The starting design was an antibody Fv, made of heavy and light variable domains, modeled against an ACT domain-containing protein from Bacteroidota.

Target sequence: MSSEGNRIVSAKWTTHKILSFLTRIRIMGIDKIGMFNEISNLISKELSINMRTINIEVHDGIFEGILDLYVHNTKDLNNLIMNLIKIKGIDSVRRIETIEG

Starting design: VH: DVQLQESGPSLVKPSQTLSLTCSVTGDSFRSRYWSWIRKFPGNRLEYMGYVSSSGKAGYNPSLKSRISITRDTSKNQYYLDLNSVTTEDTATYYCANYPLLYWGQGTLVTVSA VL: DIVLTQSPATLSVTPGNSVSLSCRASQSIGIFLHWYQQKSHESPRLLIKYALLRESGIPSRFSGSGSGTDFTLSINSVETEDFGMYFCQQTYSEIDTFGGGTKLEIK

Computed backbone of the complex, before any changes:
Amino acid sequence: MSSEGNRIVSAKWTTHKILSFLTRIRIMGIDKIGMFNEISNLISKELSINMRTINIEVHDGIFEGILDLYVHNTKDLNNLIMNLIKIKGIDSVRRIETIEG
Amino acid sequence: DVQLQESGPSLVKPSQTLSLTCSVTGDSFRSRYWSWIRKFPGNRLEYMGYVSSSGKAGYNPSLKSRISITRDTSKNQYYLDLNSVTTEDTATYYCANYPLLYWGQGTLVTVSA
Amino acid sequence: DIVLTQSPATLSVTPGNSVSLSCRASQSIGIFLHWYQQKSHESPRLLIKYALLRESGIPSRFSGSGSGTDFTLSINSVETEDFGMYFCQQTYSEIDTFGGGTKLEIK
Repeated sequence: MSSEGNRIVSAKWTTHKILSFLTRIRIMGIDKIGMFNEISNLISKELSINMRTINIEVHDGIFEGILDLYVHNTKDLNNLIMNLIKIKGIDSVRRIETIEG
Repeated sequence: DVQLQESGPSLVKPSQTLSLTCSVTGDSFRSRYWSWIRKFPGNRLEYMGYVSSSGKAGYNPSLKSRISITRDTSKNQYYLDLNSVTTEDTATYYCANYPLLYWGQGTLVTVSA
Repeated sequence: DIVLTQSPATLSVTPGNSVSLSCRASQSIGIFLHWYQQKSHESPRLLIKYALLRESGIPSRFSGSGSGTDFTLSINSVETEDFGMYFCQQTYSEIDTFGGGTKLEIK
């Protein structure tokens, strides 16, 4: 049972510590027009996941993104990964180790 | 379609270096990381390591002192060198793209005196 | 090291029956768990990726479930072409590991 209020509870998080974990993921696939925008909108707007950094490189039409994200739990991370893999052109998503604390 | 084919010797003597080549054809530029995996007698699979198109590699710690994975992007070839082999390195060796959608057919390497 | 434990080691089944194969991880790996089929003298074939997603071209009788540490591959109405080895693989850590495999054989 959540201790936050309810349907409008998101605005009342002042009494709870929000636990989040830094996670780094690598996204690989075939570059296409709008790929960055699709990924960015999914993460920030659709899933409300806080991005720390995003690095995108394209070489010979191959897209590679390295994203540092703050997630609250593994359920949110799993949901993000599932949605990313469904984007046409994305071939893989992988978690990678971070050094930063 | 991407096709991967392993080649190299099928028999290597103990203490020698096992050297294999993975040749990649087709849509090879879709993957930036290439892996080597082996299957021992008894069906145990071991991930050996990878190399990226930029030459960055990562290795299974159990092999780190003996393994080298390199590439020649002009030939679309990736290489495995495993030093100081013993009979326990007898296995079927596969190359694969990372994360393992396309696999080669595998090549059996026997280490025997 | 992340250890993947597959059970049972061998599963005997009459074609037409359904089976479930288990893979358990020594620590939580989220959904970074993938299932492969390997028949004798062939290379592995990816069946299920990210615990749940069937790879293109894989029959709908194959399905995956689970997250975290406990994962299941289900095969509804096993066909004779399904006999062989099944492996799980984790990609949560930098160096992948595989389970020991489950042999699916005719009863």

Residues are numbered sequentially along each chain, not by an antibody numbering scheme. All structures and outcomes were computed rather than measured, so every effect on binding is a prediction.

The Fv sat across a helix and the neighboring strands of the target. Light Ile31, Phe32, Tyr50, Leu52 and Leu53 covered a largely hydrophobic helix face formed by Asn78, Ile81, Met82 and Ile85. Light CDR-L3 met target Arg94 and Arg95 on an adjacent strand, with light Asp96 forming a salt bridge to Arg94. Heavy Tyr98 and Pro99 reached the same strand, while heavy Arg30, Arg32 and Tyr33 lay farther across the sheet, around target Met28, Ile62 and Glu64.

## Variant 1: light Phe32Leu

Light Phe32Leu was predicted to impair binding severely. In the starting design, this CDR-L1 ring lay against target Ile81, Arg94 and Arg95, spanning helix and strand. With leucine, the complex could not be modeled reliably. A flat aromatic ring may suit a site bordered by isoleucine and arginines better than a branched aliphatic group does. The starting design remained the current lead.

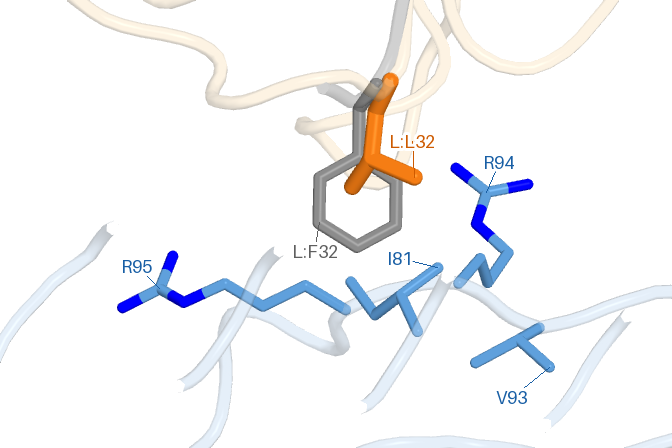
Light Phe32Leu beside target Ile81, Val93, Arg94 and Arg95, with the old side chain in gray, the new one in orange and target residues in blue. Each close-up shows one of several predicted models, with close polar atoms joined by dashes; some don't hold up in repeat predictions, and the text doesn't count them.

## Variant 2: heavy Arg30Met

Heavy Arg30Met was also expected to hurt greatly, and was dropped. The CDR-H1 arginine had rested against target Ile30 and Ile62, whereas the methionine variant had no dependable placement. Methionine would ordinarily suit such nonpolar neighbors, so the contacts did not explain the loss. Arginine's charge or reach may have mattered.

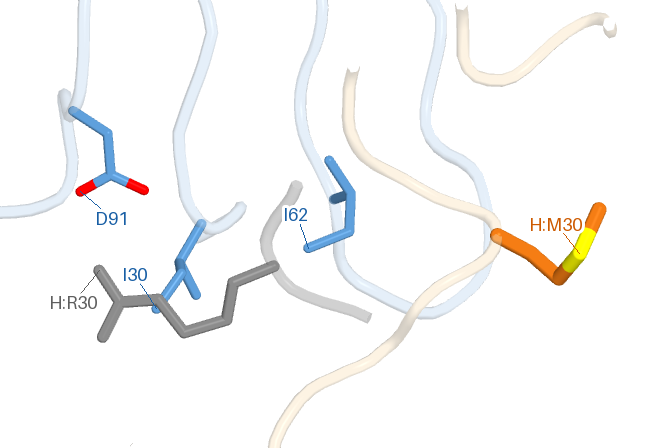
Heavy Arg30Met, laid onto the earlier design's pose, near target Ile30, Ile62 and Asp91.

## Variant 3: heavy Pro99Thr

Heavy Pro99Thr was predicted to improve binding, and this variant became the current lead. The CDR-H3 proline had leaned on target Ser92, while threonine only grazed Asp91 and Ser92. Next door, heavy Tyr98 gained a hydrogen bond to target Arg26. Since the new side chain made so little contact, the benefit may have come from releasing proline's constraint on the backbone and letting the loop settle differently.

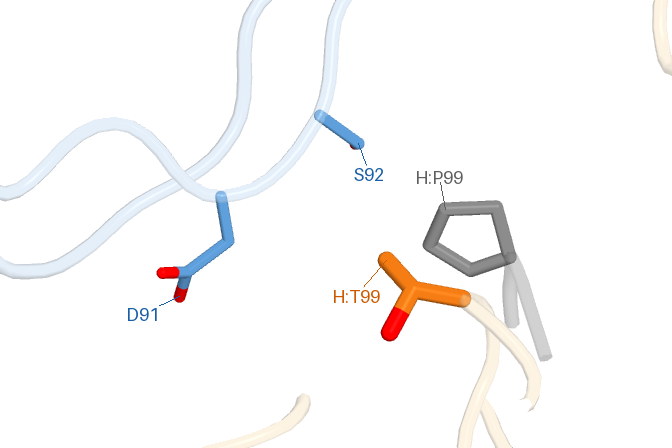
Heavy Pro99Thr beside target Asp91 and Ser92.

## Variant 4: heavy Tyr98Glu + light Tyr50Phe

Heavy Tyr98Glu + light Tyr50Phe left predicted binding about unchanged, and neither swap was kept. Heavy Tyr98 had hydrogen-bonded to target Arg26 and Arg94. Glutamate instead formed a salt bridge with Arg26 and a hydrogen bond to Ser92, while still lying against Arg94.

In CDR-L2, phenylalanine preserved the contacts of light Tyr50 with target Ile81, Ile85 and Val93 but, lacking a hydroxyl, lost the hydrogen bond to the Val93 backbone. Small contacts were also added elsewhere. Both swaps may have been harmless, or a gain may have offset a loss.

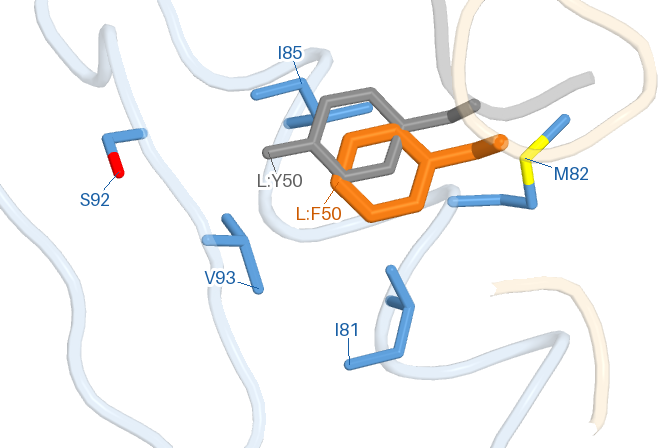
Light Tyr50Phe among target Ile81, Met82, Ile85, Ser92 and Val93.

## Variant 5: heavy Tyr98Ser

Heavy Tyr98Ser was expected to make little difference, and the current lead stayed in place. Serine gave up the tyrosine's hydrogen bonds to target Arg26 and Arg94 and made no lasting contact of its own, although heavy Thr99 now leaned on target Asp91. The tyrosine therefore seemed dispensable in this background, perhaps because its hydrogen bonds offered little advantage over those the arginines could make with water.

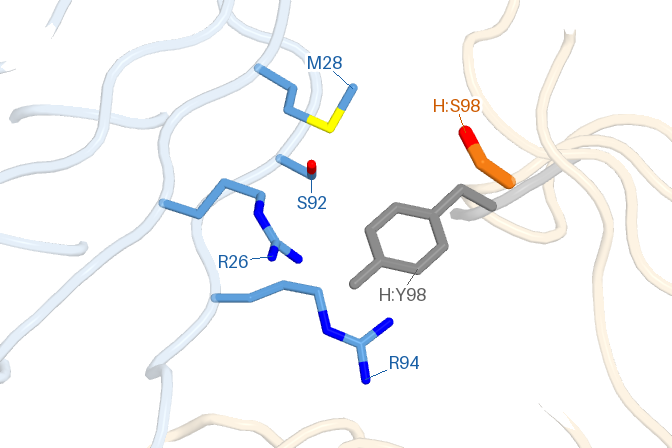
Heavy Tyr98Ser near target Arg26, Met28, Ser92 and Arg94.

## Variant 6: light Phe32Gly

With light Phe32Gly, the design was predicted to bind worse, so phenylalanine was retained. Glycine lost the ring's contacts with target Ile81, Arg94 and Arg95, and a new backbone hydrogen bond from light Thr91 to Arg94 did not make up for them. Together with the leucine variant, this suggested a preference for the aromatic ring. Size alone did not account for the pattern, since glycine cost less than leucine, albeit on a different lead.

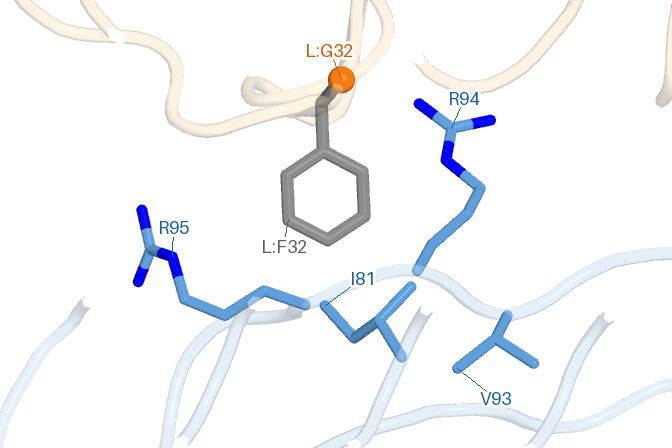
Light Phe32Gly beside target Ile81, Val93, Arg94 and Arg95.

## Variant 7: heavy Arg30Met + light Tyr50Met

Heavy Arg30Met + light Tyr50Met was predicted to impair binding sharply and was discarded. The swaps removed the arginine beside target Ile30 and Ile62 and the ring that covered Ile81, Ile85 and Val93. No trustworthy binding geometry emerged. Because heavy Arg30Met had already been very damaging alone, the pair said little about methionine at light position 50.

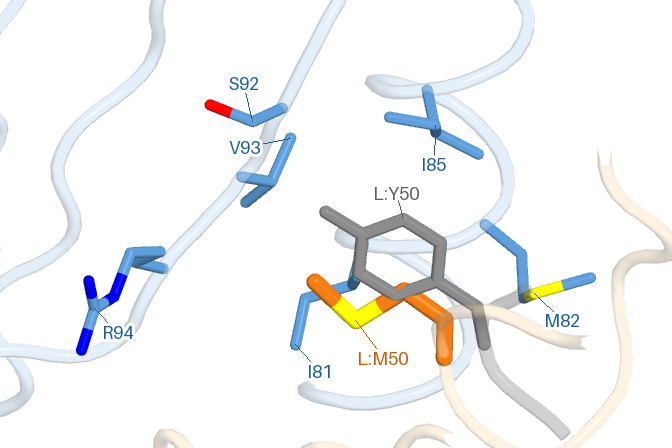
Light Tyr50Met with target Ile81, Met82, Ile85, Ser92, Val93 and Arg94.

## Variant 8: light Leu53Pro + light Tyr92Lys

Light Leu53Pro + light Tyr92Lys was expected to hurt substantially, leaving the current lead unchanged. Leu53 in CDR-L2 had touched target Met82, and Tyr92 in CDR-L3 had lain along target Arg95. The variant's position on the target was too uncertain to assign new contacts. Proline could have distorted its loop, and lysine could have been repelled by Arg95, but the two effects were not separated.

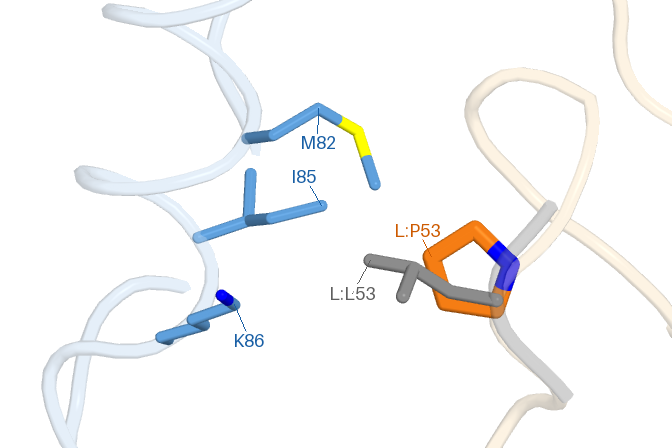
Light Leu53Pro near target Met82, Ile85 and Lys86.

## Variant 9: light Gly30Leu

Light Gly30Leu was predicted to improve binding greatly and was carried forward in the current lead. Glycine in CDR-L1 had only brushed target Asn78, whereas leucine reached Thr74 and Leu77, extending coverage along the helix. Heavy Tyr98 also gained contacts with target Met28 and Ser92, while heavy Arg30 lost contact with Ile30. The likeliest source of the gain was the burial of nonpolar helix surface that glycine had left uncovered.

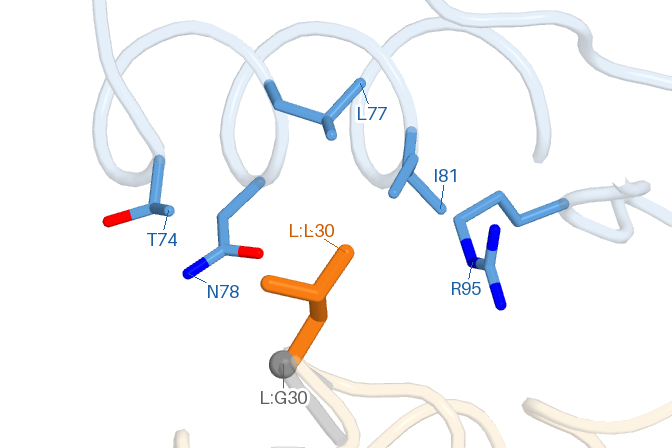
Light Gly30Leu against target Thr74, Leu77, Asn78, Ile81 and Arg95.

## Variant 10: heavy Tyr33Phe

Predicted binding was essentially the same with heavy Tyr33Phe, which was not adopted. Both rings rested on target Met28. The tyrosine's original hydrogen bond to target Glu64 was already absent in the current lead, so removing the hydroxyl probably cost little.

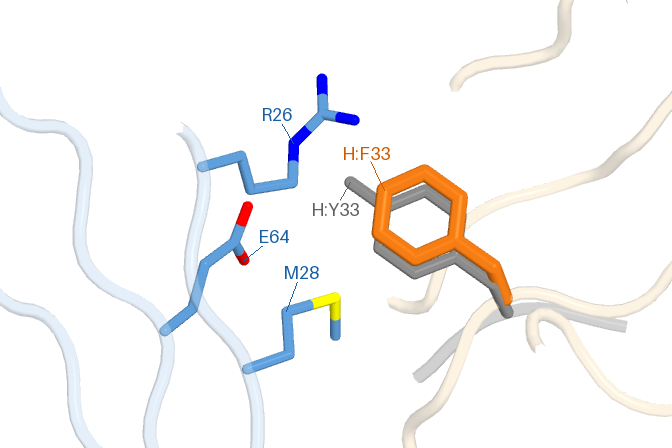
Heavy Tyr33Phe near target Arg26, Met28 and Glu64.

## Variant 11: heavy Tyr98Leu + light Leu53Ser

The variant carrying heavy Tyr98Leu + light Leu53Ser was predicted to bind far worse and was set aside. Heavy Tyr98 had contacted target Met28, Ser92 and Arg94, but leucine made no persistent contact. Light Leu53 had covered target Met82 and Lys86, while serine only skimmed Met82 and Ile85. Nearby, light Tyr50 lost contact with target Val93, and light Leu52 with Met82.

The earlier tolerance of serine at heavy position 98 pointed toward weakened helix packing as the cause. That inference was tentative, because the lead had since changed and neither swap was tested alone.

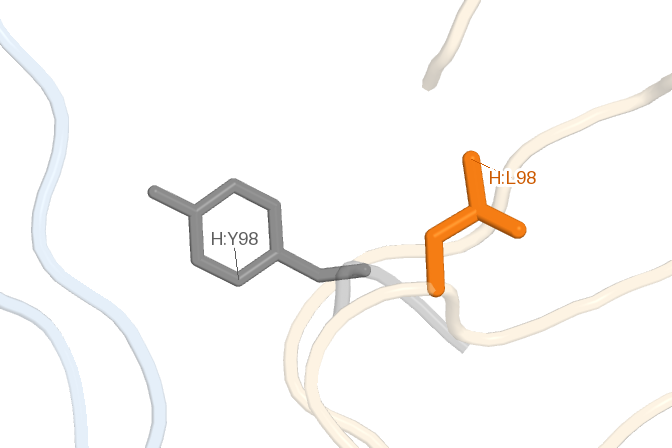
Heavy Tyr98Leu, with the old binder laid onto the new pose and no target residue close enough to be drawn.

## Variant 12: light Leu52Tyr + light Tyr92Arg

Light Leu52Tyr + light Tyr92Arg was expected to hurt badly, and both swaps were rejected. Tyrosine at position 52 touched target Met82, as leucine had. At position 92, a tyrosine that had hydrogen-bonded to target Arg95 gave way to an arginine, placing two positive charges close together. Heavy Tyr98 also lost contact with target Ser92. Repulsion was a plausible cause, consistent with the lysine variant, although the added bulk at position 52 could have contributed.

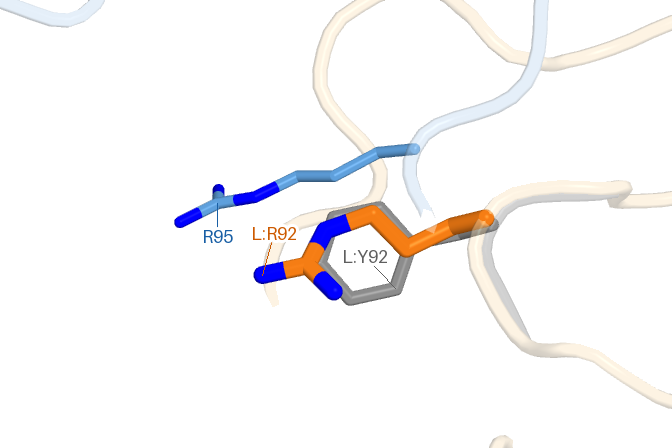
Light Tyr92Arg beside target Arg95.

## Variant 13: light Leu52Gln + light Tyr92Asp

Light Leu52Gln + light Tyr92Asp was predicted to improve binding, and both swaps entered the current lead. Glutamine maintained the contact with target Met82, while aspartate replaced the tyrosine's hydrogen bond to target Arg95 with a salt bridge. Light Leu30 additionally reached Arg95, and light Phe32 reached Val93. Charge complementarity would fit all the variants at position 92, but each included a second swap, so aspartate could not be given sole credit.

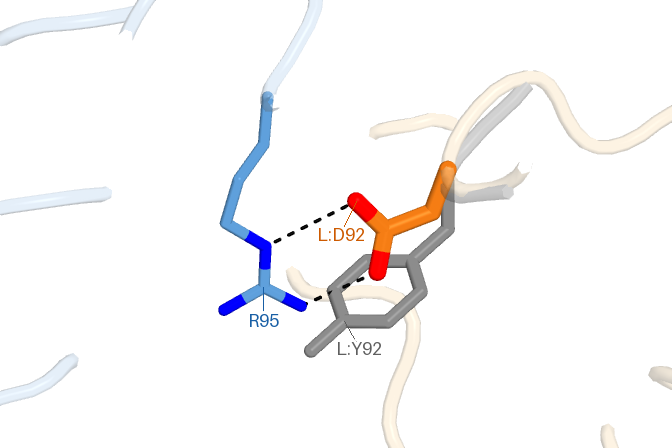
Light Tyr92Asp beside target Arg95.

## Variant 14: heavy Arg30Lys + light Leu30Gly

Heavy Arg30Lys + light Leu30Gly was predicted to impair binding, and the current lead stood. Heavy Arg30 by then rested against target Asp60 in a loop, whereas lysine made only glancing contact with Ile30 and Ile62. Returning light position 30 to glycine gave up target Thr74, Leu77 and Arg95. Light Ile31 also lost contact with Met82, and light Phe32 with Val93. Reversing the earlier leucine gain could explain the result, leaving the effect of lysine unresolved.

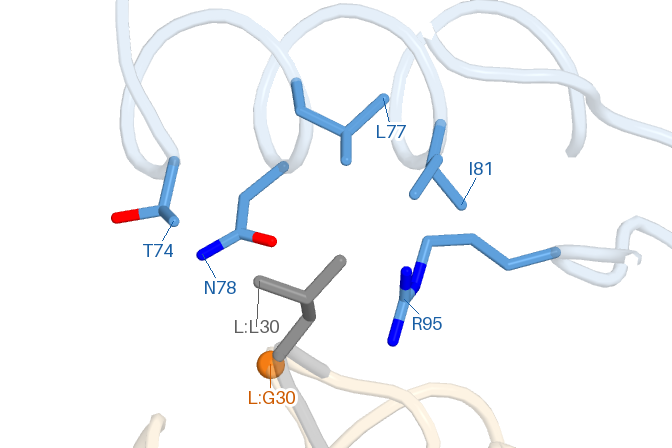
Light Leu30Gly near target Thr74, Leu77, Asn78, Ile81 and Arg95.

## Variant 15: heavy Arg32Asn

Heavy Arg32Asn was expected to have little effect either way and was not retained. The CDR-H1 arginine had contacted target Met28 and Ile62 and formed a salt bridge with Glu64. Asparagine kept only the Met28 contact. The salt bridge thus appeared to add little, perhaps because pairing the charges scarcely repaid the cost of removing water from them.

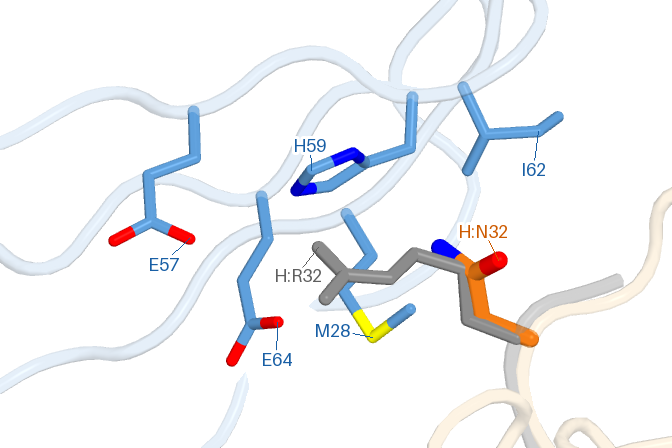
Heavy Arg32Asn near target Met28, Glu57, His59, Ile62 and Glu64.

## The final design and the target's preferences

The best design was variant 13, which differed from the start by heavy Pro99Thr + light Gly30Leu + light Leu52Gln + light Tyr92Asp. It was predicted to bind far better than the starting design, and its interface was modeled with confidence.

Final design: VH: DVQLQESGPSLVKPSQTLSLTCSVTGDSFRSRYWSWIRKFPGNRLEYMGYVSSSGKAGYNPSLKSRISITRDTSKNQYYLDLNSVTTEDTATYYCANYTLLYWGQGTLVTVSA VL: DIVLTQSPATLSVTPGNSVSLSCRASQSILIFLHWYQQKSHESPRLLIKYAQLRESGIPSRFSGSGSGTDFTLSINSVETEDFGMYFCQQTDSEIDTFGGGTKLEIK

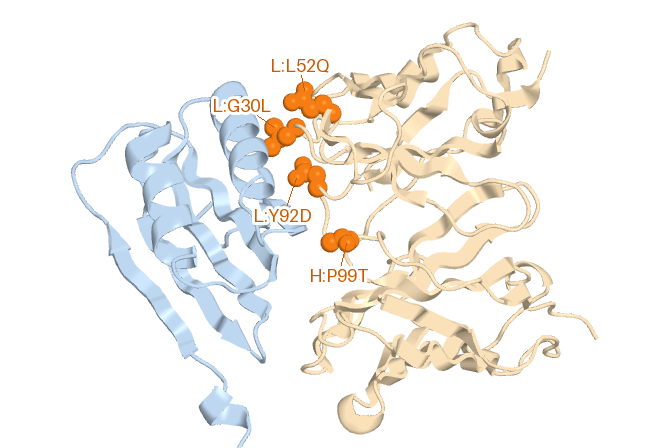
The final complex, with the target in pale blue, the binder in pale orange and side chains that differ from the start as orange spheres.

The predictions favored broad nonpolar coverage of the target helix from Thr74 to Ile85. The clearest support was for leucine at light position 30, against Thr74 and Leu77, and phenylalanine at light position 32, between Ile81 and the neighboring strand. Light Ile31 and Tyr50 completed this patch, although their individual contributions were not isolated. Beside target Arg94 and Arg95, the favored design placed acidic side chains, the original light Asp96 and the new light Asp92.

On the heavy chain, the predictions preferred threonine to proline at position 99 and arginine to methionine at position 30. Heavy positions 32, 33 and 98 each tolerated a swap that removed polar groups or contacts. The changes to avoid, on these predictions, were loss of the light Phe32 ring, a return to glycine at light position 30 and methionine at heavy position 30. Paired swaps also argued, less firmly, against proline or serine at light position 53 and against a positive charge at light position 92, facing target Arg95.